A minibinder for a prophage protein, edit by edit

The surface this minibinder covers on its target, a prophage protein, is a patch of strands and the loops beside them, with exposed hydrophobic side chains and charged residues among them. Every structure and every change in binding here is a computer prediction, and none comes from the bench.

The target sequence: MGRQELLEYLLREIEKCGFEIFAVDILPIPAAVNVDKKLMIYNFKEASPFEIAHELIHILNKDNHRGEYFDAINPQEVRANHEALLLLWEIFEANGGTYEYFNVFVDTTDAPFELAYSIISKEYSEIHDYIVDYISYFNVLESVNIYHFLDHYHLNYCLYELAEKEFKKIFKVA

The starting binder: NASRRKYSSPEEILAAIQETSKELLREFFADDDDDDDDDDSIEASRRLTKQLVAEVRELVAMYRAM

Here is the predicted structure of the unmutated complex.
Amino acid sequence: MGRQELLEYLLREIEKCGFEIFAVDILPIPAAVNVDKKLMIYNFKEASPFEIAHELIHILNKDNHRGEYFDAINPQEVRANHEALLLLWEIFEANGGTYEYFNVFVDTTDAPFELAYSIISKEYSEIHDYIVDYISYFNVLESVNIYHFLDHYHLNYCLYELAEKEFKKIFKVA
Amino acid sequence: NASRRKYSSPEEILAAIQETSKELLREFFADDDDDDDDDDSIEASRRLTKQLVAEVRELVAMYRAM
């Protein structure tokens, strides 16, 4: 799914929540939503899919009392960023996205790279334990079917690139 | 109400865009501290918001035409 298609999908989801949406060329902020009034406004030249998804999360969570300063430390804003990333990743996967295309995900969504990496790759330490167990159980020496590994532990396919990278590291040491 | 004004420079139009955009955001975030929102108040605010959006769009169109 390209950037424009993703924007249109997210705006459609907001409309499905009963919101009226206004696109403008100039706005001091990329997007804003008022949950009580069921109104949304966004800068169609500047707003990214990440910023639109952030507002969709506020709608879904019914966040009526947003922070006065749009402070990234505000718990509602931190939650909205986190959940927006997870929502966008789910859409990315549904459209054939994998961890191998993580940079494409960041470019398409304009998500903050370090935040996206820390959330999507949080499972890095957990996946290493699965990898060590898998190697021992199947006595794997130098190559692996990554999908077989993920399926065996019921892991989401979004972990494909992470798993491949970690297997390569382990095989280098062996 | 933007149609009643004549602007003599791009700088005047840009200032009007900035002021109207600020008013739009003030209306967007108004009354969030008052838990007594009724349907008439919400509808009036929605109507004003729509008017401000239309004014911003018209002002931007004027700015581009200069």

The binder lays two helices, joined by an acidic loop, across the patch. Each candidate is made from the baseline, the best design so far, and compared with it.

1. Binder Asp32, in the loop, has no steady contact with the target. Would one anticipate a drop in predicted binding from editing Asp32 to Leu?

Result: No, comparable binding is predicted. Leucine rests against the target's Lys37, but binder Ile42 leaves that same lysine, so one contact may simply replace another. The baseline stays.

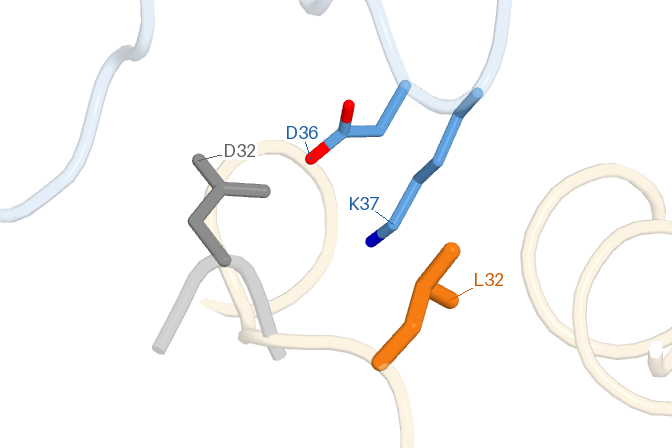
Asp32 to Leu near target Asp36 and Lys37, with the old binder overlaid on the new pose, the old side chain gray, the new orange and target residues blue. Each close-up shows one of several predicted models, with close polar atoms joined by dashes; a bond that most other predictions lack is treated as absent in the text.

2. Binder Arg57, in the second helix, hydrogen-bonds to the backbone of target Ala23. Claim: editing Arg57 to Trp leaves predicted binding about equal. True or false?

Result: False; the candidate is predicted to bind worse. Tryptophan keeps the bond and adds packing on target Phe44, while binder Leu25 loses target Ile29. A bulky ring may disturb the seating of the helices. The edit is dropped.

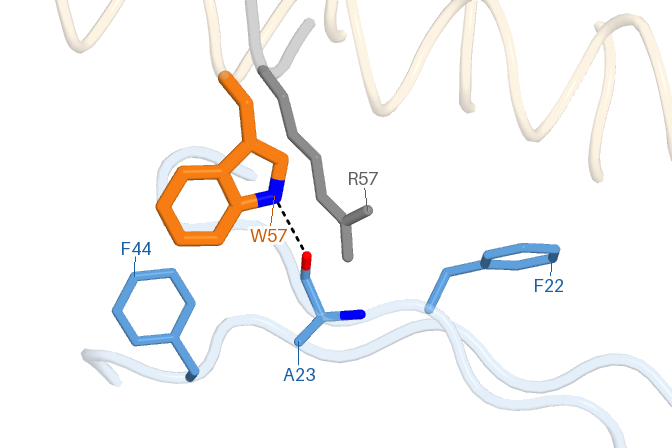
Arg57 to Trp beside target Phe22, Ala23 and Phe44.

3. Take binder Arg57 again, with its bond to target Ala23. Does predicted binding survive the edit of Arg57 to Asn?

Result: Yes, and it improves. Asparagine hydrogen-bonds to the backbone of both Ala23 and Asp25 on the target, and binder Val53 and Val56 settle on target Val24, though binder Leu24 loses target Ile41. A short amide can both donate and accept hydrogen bonds, and probably lets the helix lie closer. This is the new baseline.

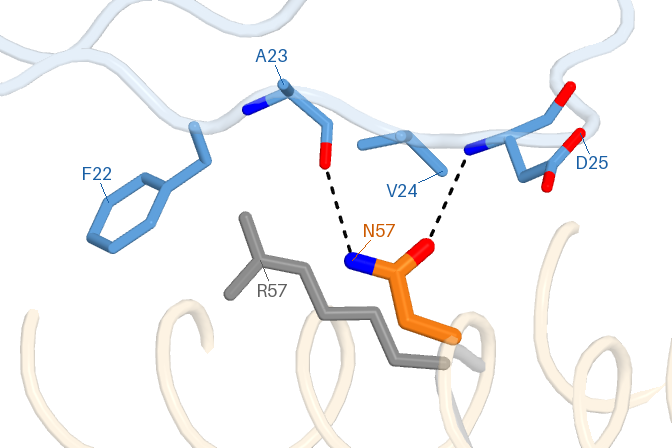
Arg57 to Asn along target Phe22, Ala23, Val24 and Asp25.

4. Binder Ile42, early in the second helix, lies against target Lys37. With Ile42 edited to Asn, is the candidate predicted to bind more tightly?

Result: No; predicted binding is essentially unchanged. Asparagine only grazes the lysine, suggesting that hydrophobic packing from this position matters little. Ile42 stays.

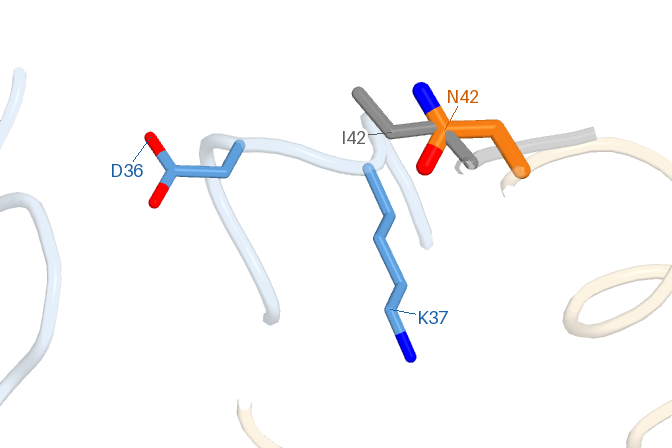
Ile42 to Asn near target Asp36 and Lys37.

5. Binder Arg46, in the second helix, forms a salt bridge with target Glu20, bonds to the backbone of Lys37 and Lys38, and touches Leu39. Would one expect Arg46 to Lys to weaken binding?

Result: No, similar binding is expected. Lysine keeps only the packing on target Leu39, and binder Leu24 regains target Ile41. The lost polar links may be worth little, as often happens where water competes for them. The baseline is unchanged.

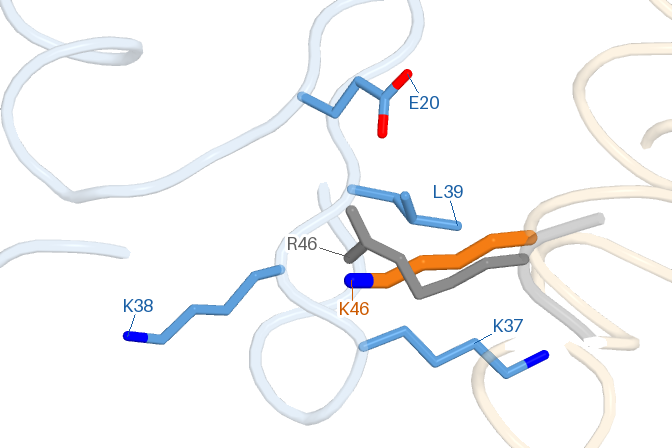
Arg46 to Lys among target Glu20, Lys37, Lys38 and Leu39.

6. In the binder's first helix, Leu24 brushes target Val24 and Leu27, while Leu25 sits on target Leu27, Pro28 and Ile29. Claim: Leu24 to Ile together with Leu25 to Ala leaves predicted binding about equal. True or false?

Result: False; predicted binding is far worse, and the binder cannot be placed reliably. Alanine may leave the hydrophobic loop uncovered, and isoleucine's branching may suit the helix less well, but the two effects cannot be separated. Both leucines stay.

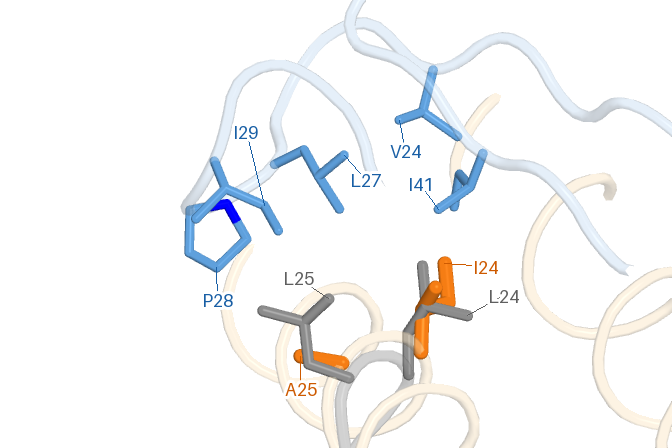
Leu24 to Ile and Leu25 to Ala, with target Val24, Leu27, Pro28, Ile29 and Ile41.

7. Also in the first helix, binder Leu14 makes no steady target contact, and Ser21 just reaches target Ile26 and Pro28. Does modelled binding hold up under Leu14 to Met plus Ser21 to Asn?

Result: Yes, and it improves. Asn21 hydrogen-bonds to the backbone of target Ile26 and lies on Leu27 and Pro28, while Met14 only skims Ile26. Binder Leu25 gives up target Leu27, and binder Phe29 gains target Gly67. The amide's reach to the backbone is a plausible cause, but neither edit is tested alone. Both enter the baseline.

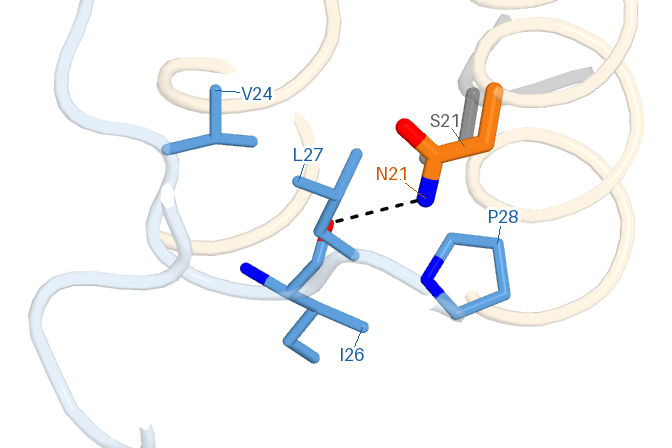
Ser21 to Asn beside target Val24, Ile26, Leu27 and Pro28.

8. Asn1, at the binder's tip, has no lasting contact with the target. Does Asn1 to Ser give tighter predicted binding?

Result: No, the prediction is much the same. Serine makes no steady contact either, as one might expect so far from the interface. The edit is not kept.

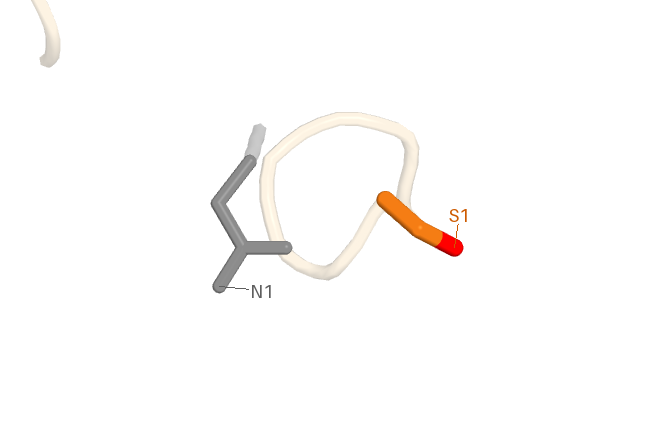
Asn1 to Ser, with the old binder overlaid on the new pose and no target residue close enough to draw.

9. Binder Phe29 ends the first helix, touching target Ile29, Ala32, Gly67 and Phe70. Would one anticipate poorer predicted binding from Phe29 to Trp?

Result: No; better binding is predicted. Tryptophan covers target Ala32, Val33 and His65, so its larger ring may span the gap between strand and loop more effectively. Trp29 joins the baseline.

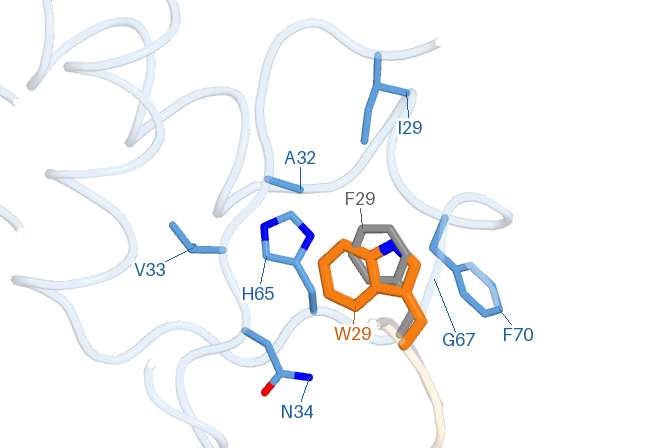
Phe29 to Trp among target Ile29, Ala32, Val33, His65, Gly67 and Phe70.

10. Binder Asn21 bonds to the backbone of target Ile26 and touches Leu27 and Pro28; binder Asn57 bonds to the backbone of target Ala23 and Asp25. Claim: Asn21 to Ser with Asn57 to Gln makes little difference to predicted binding. True or false?

Result: False; the candidate is predicted to bind far worse, with no dependable pose. Serine is shorter than asparagine and glutamine longer, so both backbone attachments may be disturbed, though either edit could be responsible. The asparagines remain.

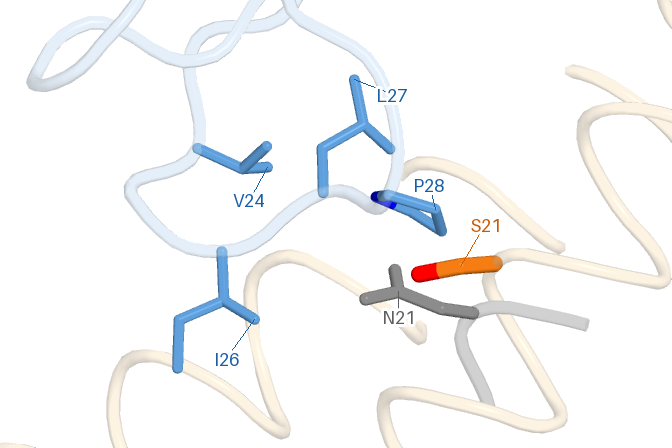
Asn21 to Ser beside target Val24, Ile26, Leu27 and Pro28.

11. Binder Val60, late in the second helix, rests on target Asp25 and Ile26. Does predicted binding come through Val60 to Ala intact?

Result: Yes, and it improves. Alanine touches the same two residues. Further along the helix, binder Arg46 gains packing on target Glu20 while several contacts with target Lys37 and Leu39 go. The contacts give no clear explanation, though a smaller, helix-favoring residue may fit more easily. Ala60 is carried forward.

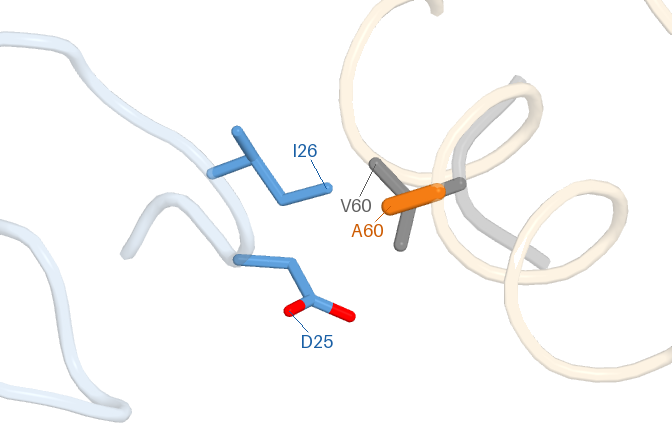
Val60 to Ala against target Asp25 and Ile26.

12. Binder Trp29 now touches target Ala32, Val33, His65, Arg66 and Gly67. Is binding predicted to tighten with Trp29 to Phe?

Result: No; it is essentially unchanged in the prediction. Phenylalanine contacts only target Ile29 and Ala32, yet seems sufficient. Tryptophan's earlier advantage may therefore be modest or depend on the rest of the design. The baseline keeps Trp29.

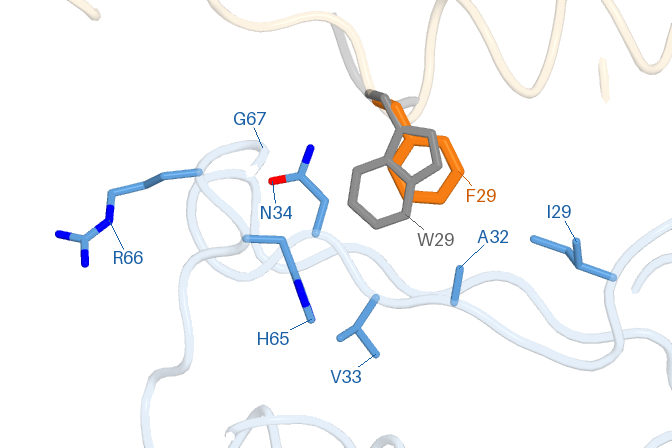
Trp29 to Phe among target Ile29, Ala32, Val33, His65, Arg66 and Gly67.

13. Binder Asn57 holds the backbone of target Ala23 and Asp25. Is binding expected to weaken with Asn57 to Arg, the original residue?

Result: Yes, it is predicted to be far weaker. Arginine keeps the Ala23 bond but not the one to Asp25, and contacts shift as far away as binder Trp29, which loses target Val33. Like tryptophan at this position, it is probably too large for a close fit against the backbone. Asn57 stays.

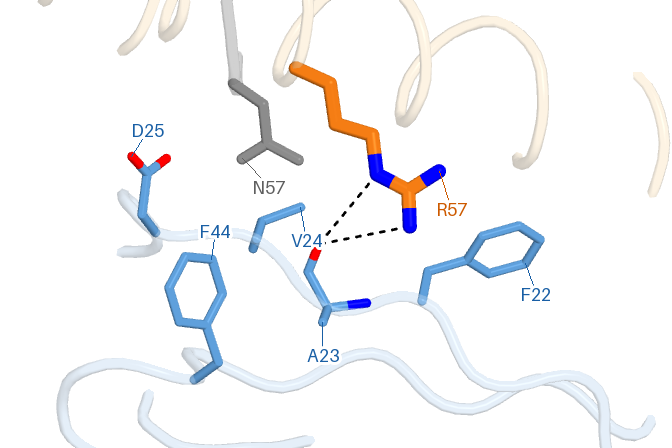
Asn57 to Arg beside target Phe22, Ala23, Val24, Asp25 and Phe44.

14. Binder Tyr63, near the end of the second helix, makes glancing contact with target Ile26. Claim: the Tyr63 to Leu candidate and the baseline are predicted to bind about equally. True or false?

Result: True, about equally. Leucine's contact with Ile26 is just as faint, suggesting a position on the fringe of the interface. Tyr63 is retained.

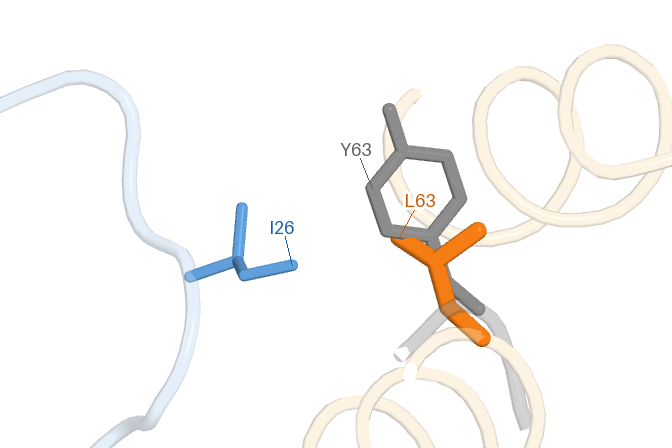
Tyr63 to Leu near target Ile26.

15. Binder Thr49, midway along the second helix, leans on target Phe22. Does computed binding survive Thr49 to Ile?

Result: Yes, intact but no better. Isoleucine meets the same ring, and binder Ile42 returns to target Lys37. Threonine's methyl group may already supply the packing that is useful here. The baseline stands.

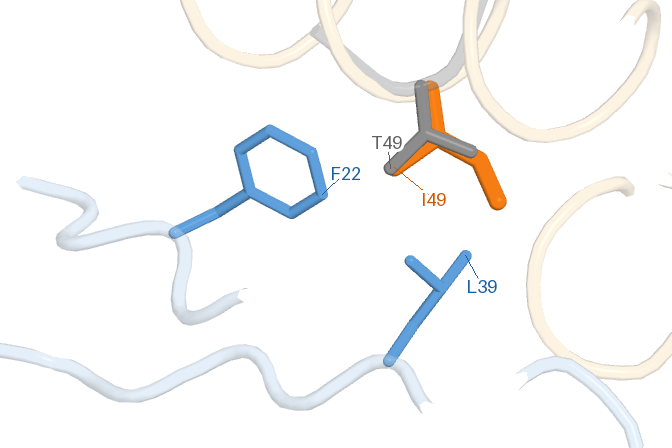
Thr49 to Ile beside target Phe22 and Leu39.

16. Binder Trp29 spans target Ala32, Val33 and the loop from His65 to Gly67, while binder Asp32 has no steady partner. Do Trp29 to Phe and Asp32 to Val together tighten predicted binding?

Result: No, it is about the same. Phenylalanine again takes target Ile29 and Ala32, and valine touches target Lys37. Since the ring swap alone is neutral, valine probably adds little. Neither edit is kept.

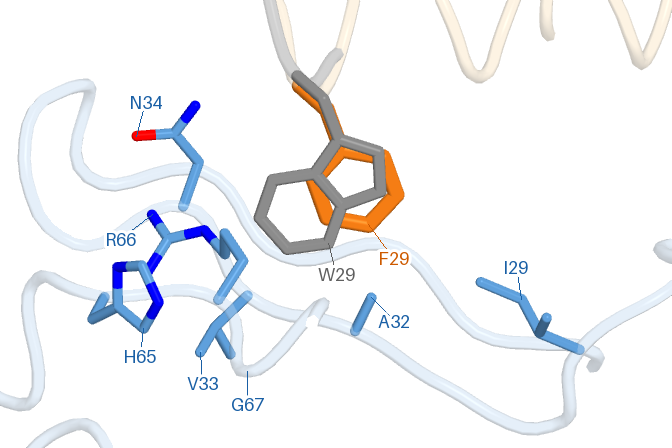
Trp29 to Phe with target Ile29, Ala32, Val33 and His65 to Gly67.

17. Binder Asp32 still lacks a steady target contact. Would one anticipate a loss of modelled binding from Asp32 to Val alone?

Result: No, comparable binding is expected. Valine lies against target Lys37, as leucine did, and this contact from the binder's loop again seems to be worth little. Asp32 stays.

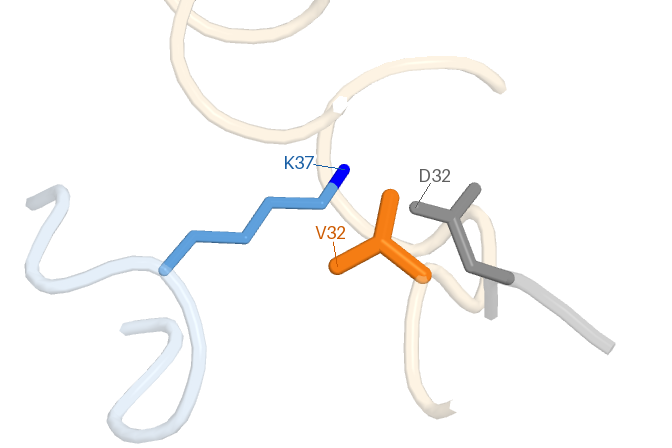
Asp32 to Val beside target Lys37.

18. Binder Trp29 covers target Ala32, Val33 and His65 to Gly67; binder Asp39, at the start of the second helix, has no steady target contact. Claim: Trp29 to Phe with Asp39 to Gly leaves modelled binding about equal. True or false?

Result: True. Phenylalanine touches target Ile29, Ala32 and Gly67, and glycine finds no partner. Binder Ala30 loses its backbone bond to target Lys37 without evident cost, perhaps because it lies at the margin of the site. The baseline holds.

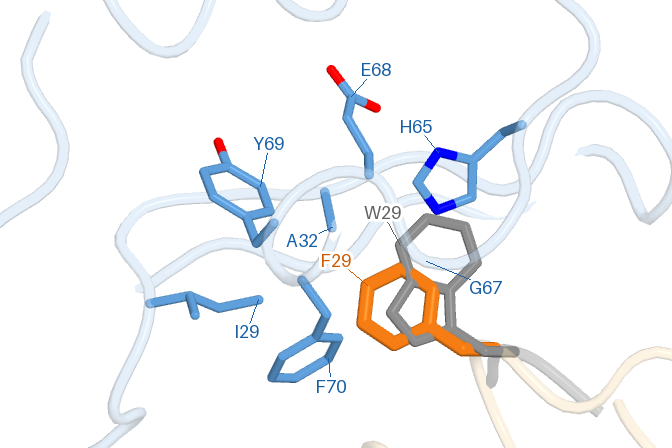
Trp29 to Phe near target Ile29, Ala32, His65 and Gly67 to Phe70.

19. Binder Ser3, in the opening loop, makes no steady target contact. Does predicted binding withstand Ser3 to Ala?

Result: Yes, essentially unchanged. Alanine also stays clear of the target, which probably explains the indifference. The edit is left out.

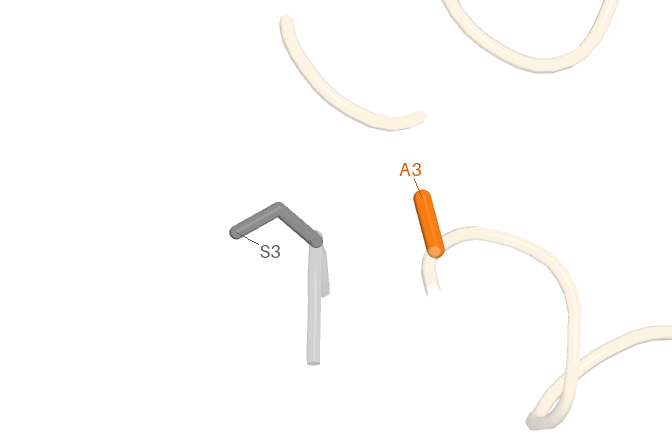
Ser3 to Ala, with the old binder overlaid on the new pose and no target residue near enough to draw.

The best design is candidate 11, carrying Leu14 to Met, Ser21 to Asn, Phe29 to Trp, Arg57 to Asn and Val60 to Ala. It is predicted to bind far better than the starting binder, with a confidently modelled interface.

Its sequence: NASRRKYSSPEEIMAAIQETNKELLREFWADDDDDDDDDDSIEASRRLTKQLVAEVNELAAMYRAM

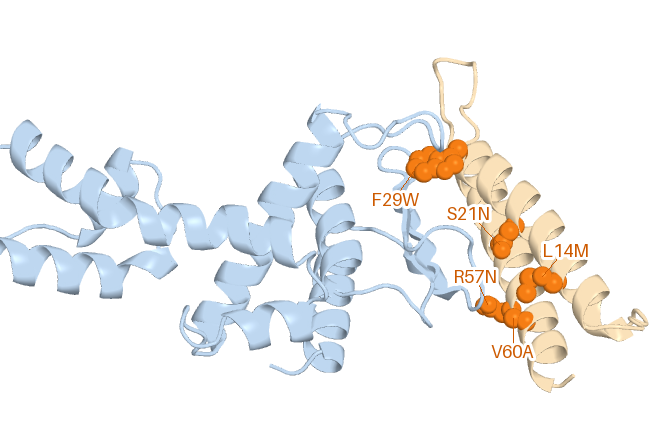
The final complex, with the target pale blue, the binder pale orange and side chains that differ from the start as orange spheres.

What does this target want? The predictions favor short amides that reach its exposed backbone from Ala23 to Ile26. The clearest case is asparagine at binder position 57; asparagine at 21 is also favored, though tested only alongside other edits. Nearby, they prefer a small alanine at 60, with Val53 and Val56 resting on target Val24.

Hydrophobic packing surrounds those bonds. Binder Phe28, never edited, covers target Ala32 to Asn34 and Leu39 to Ile41, and binder position 29 accepts either tryptophan or phenylalanine. The predictions argue against a long or bulky side chain at 57, against replacing Leu24 and Leu25 together with isoleucine and alanine, and against pairing serine at 21 with glutamine at 57. They offer no reward for the edits at the binder's tip or for extra hydrophobic contact with target Lys37.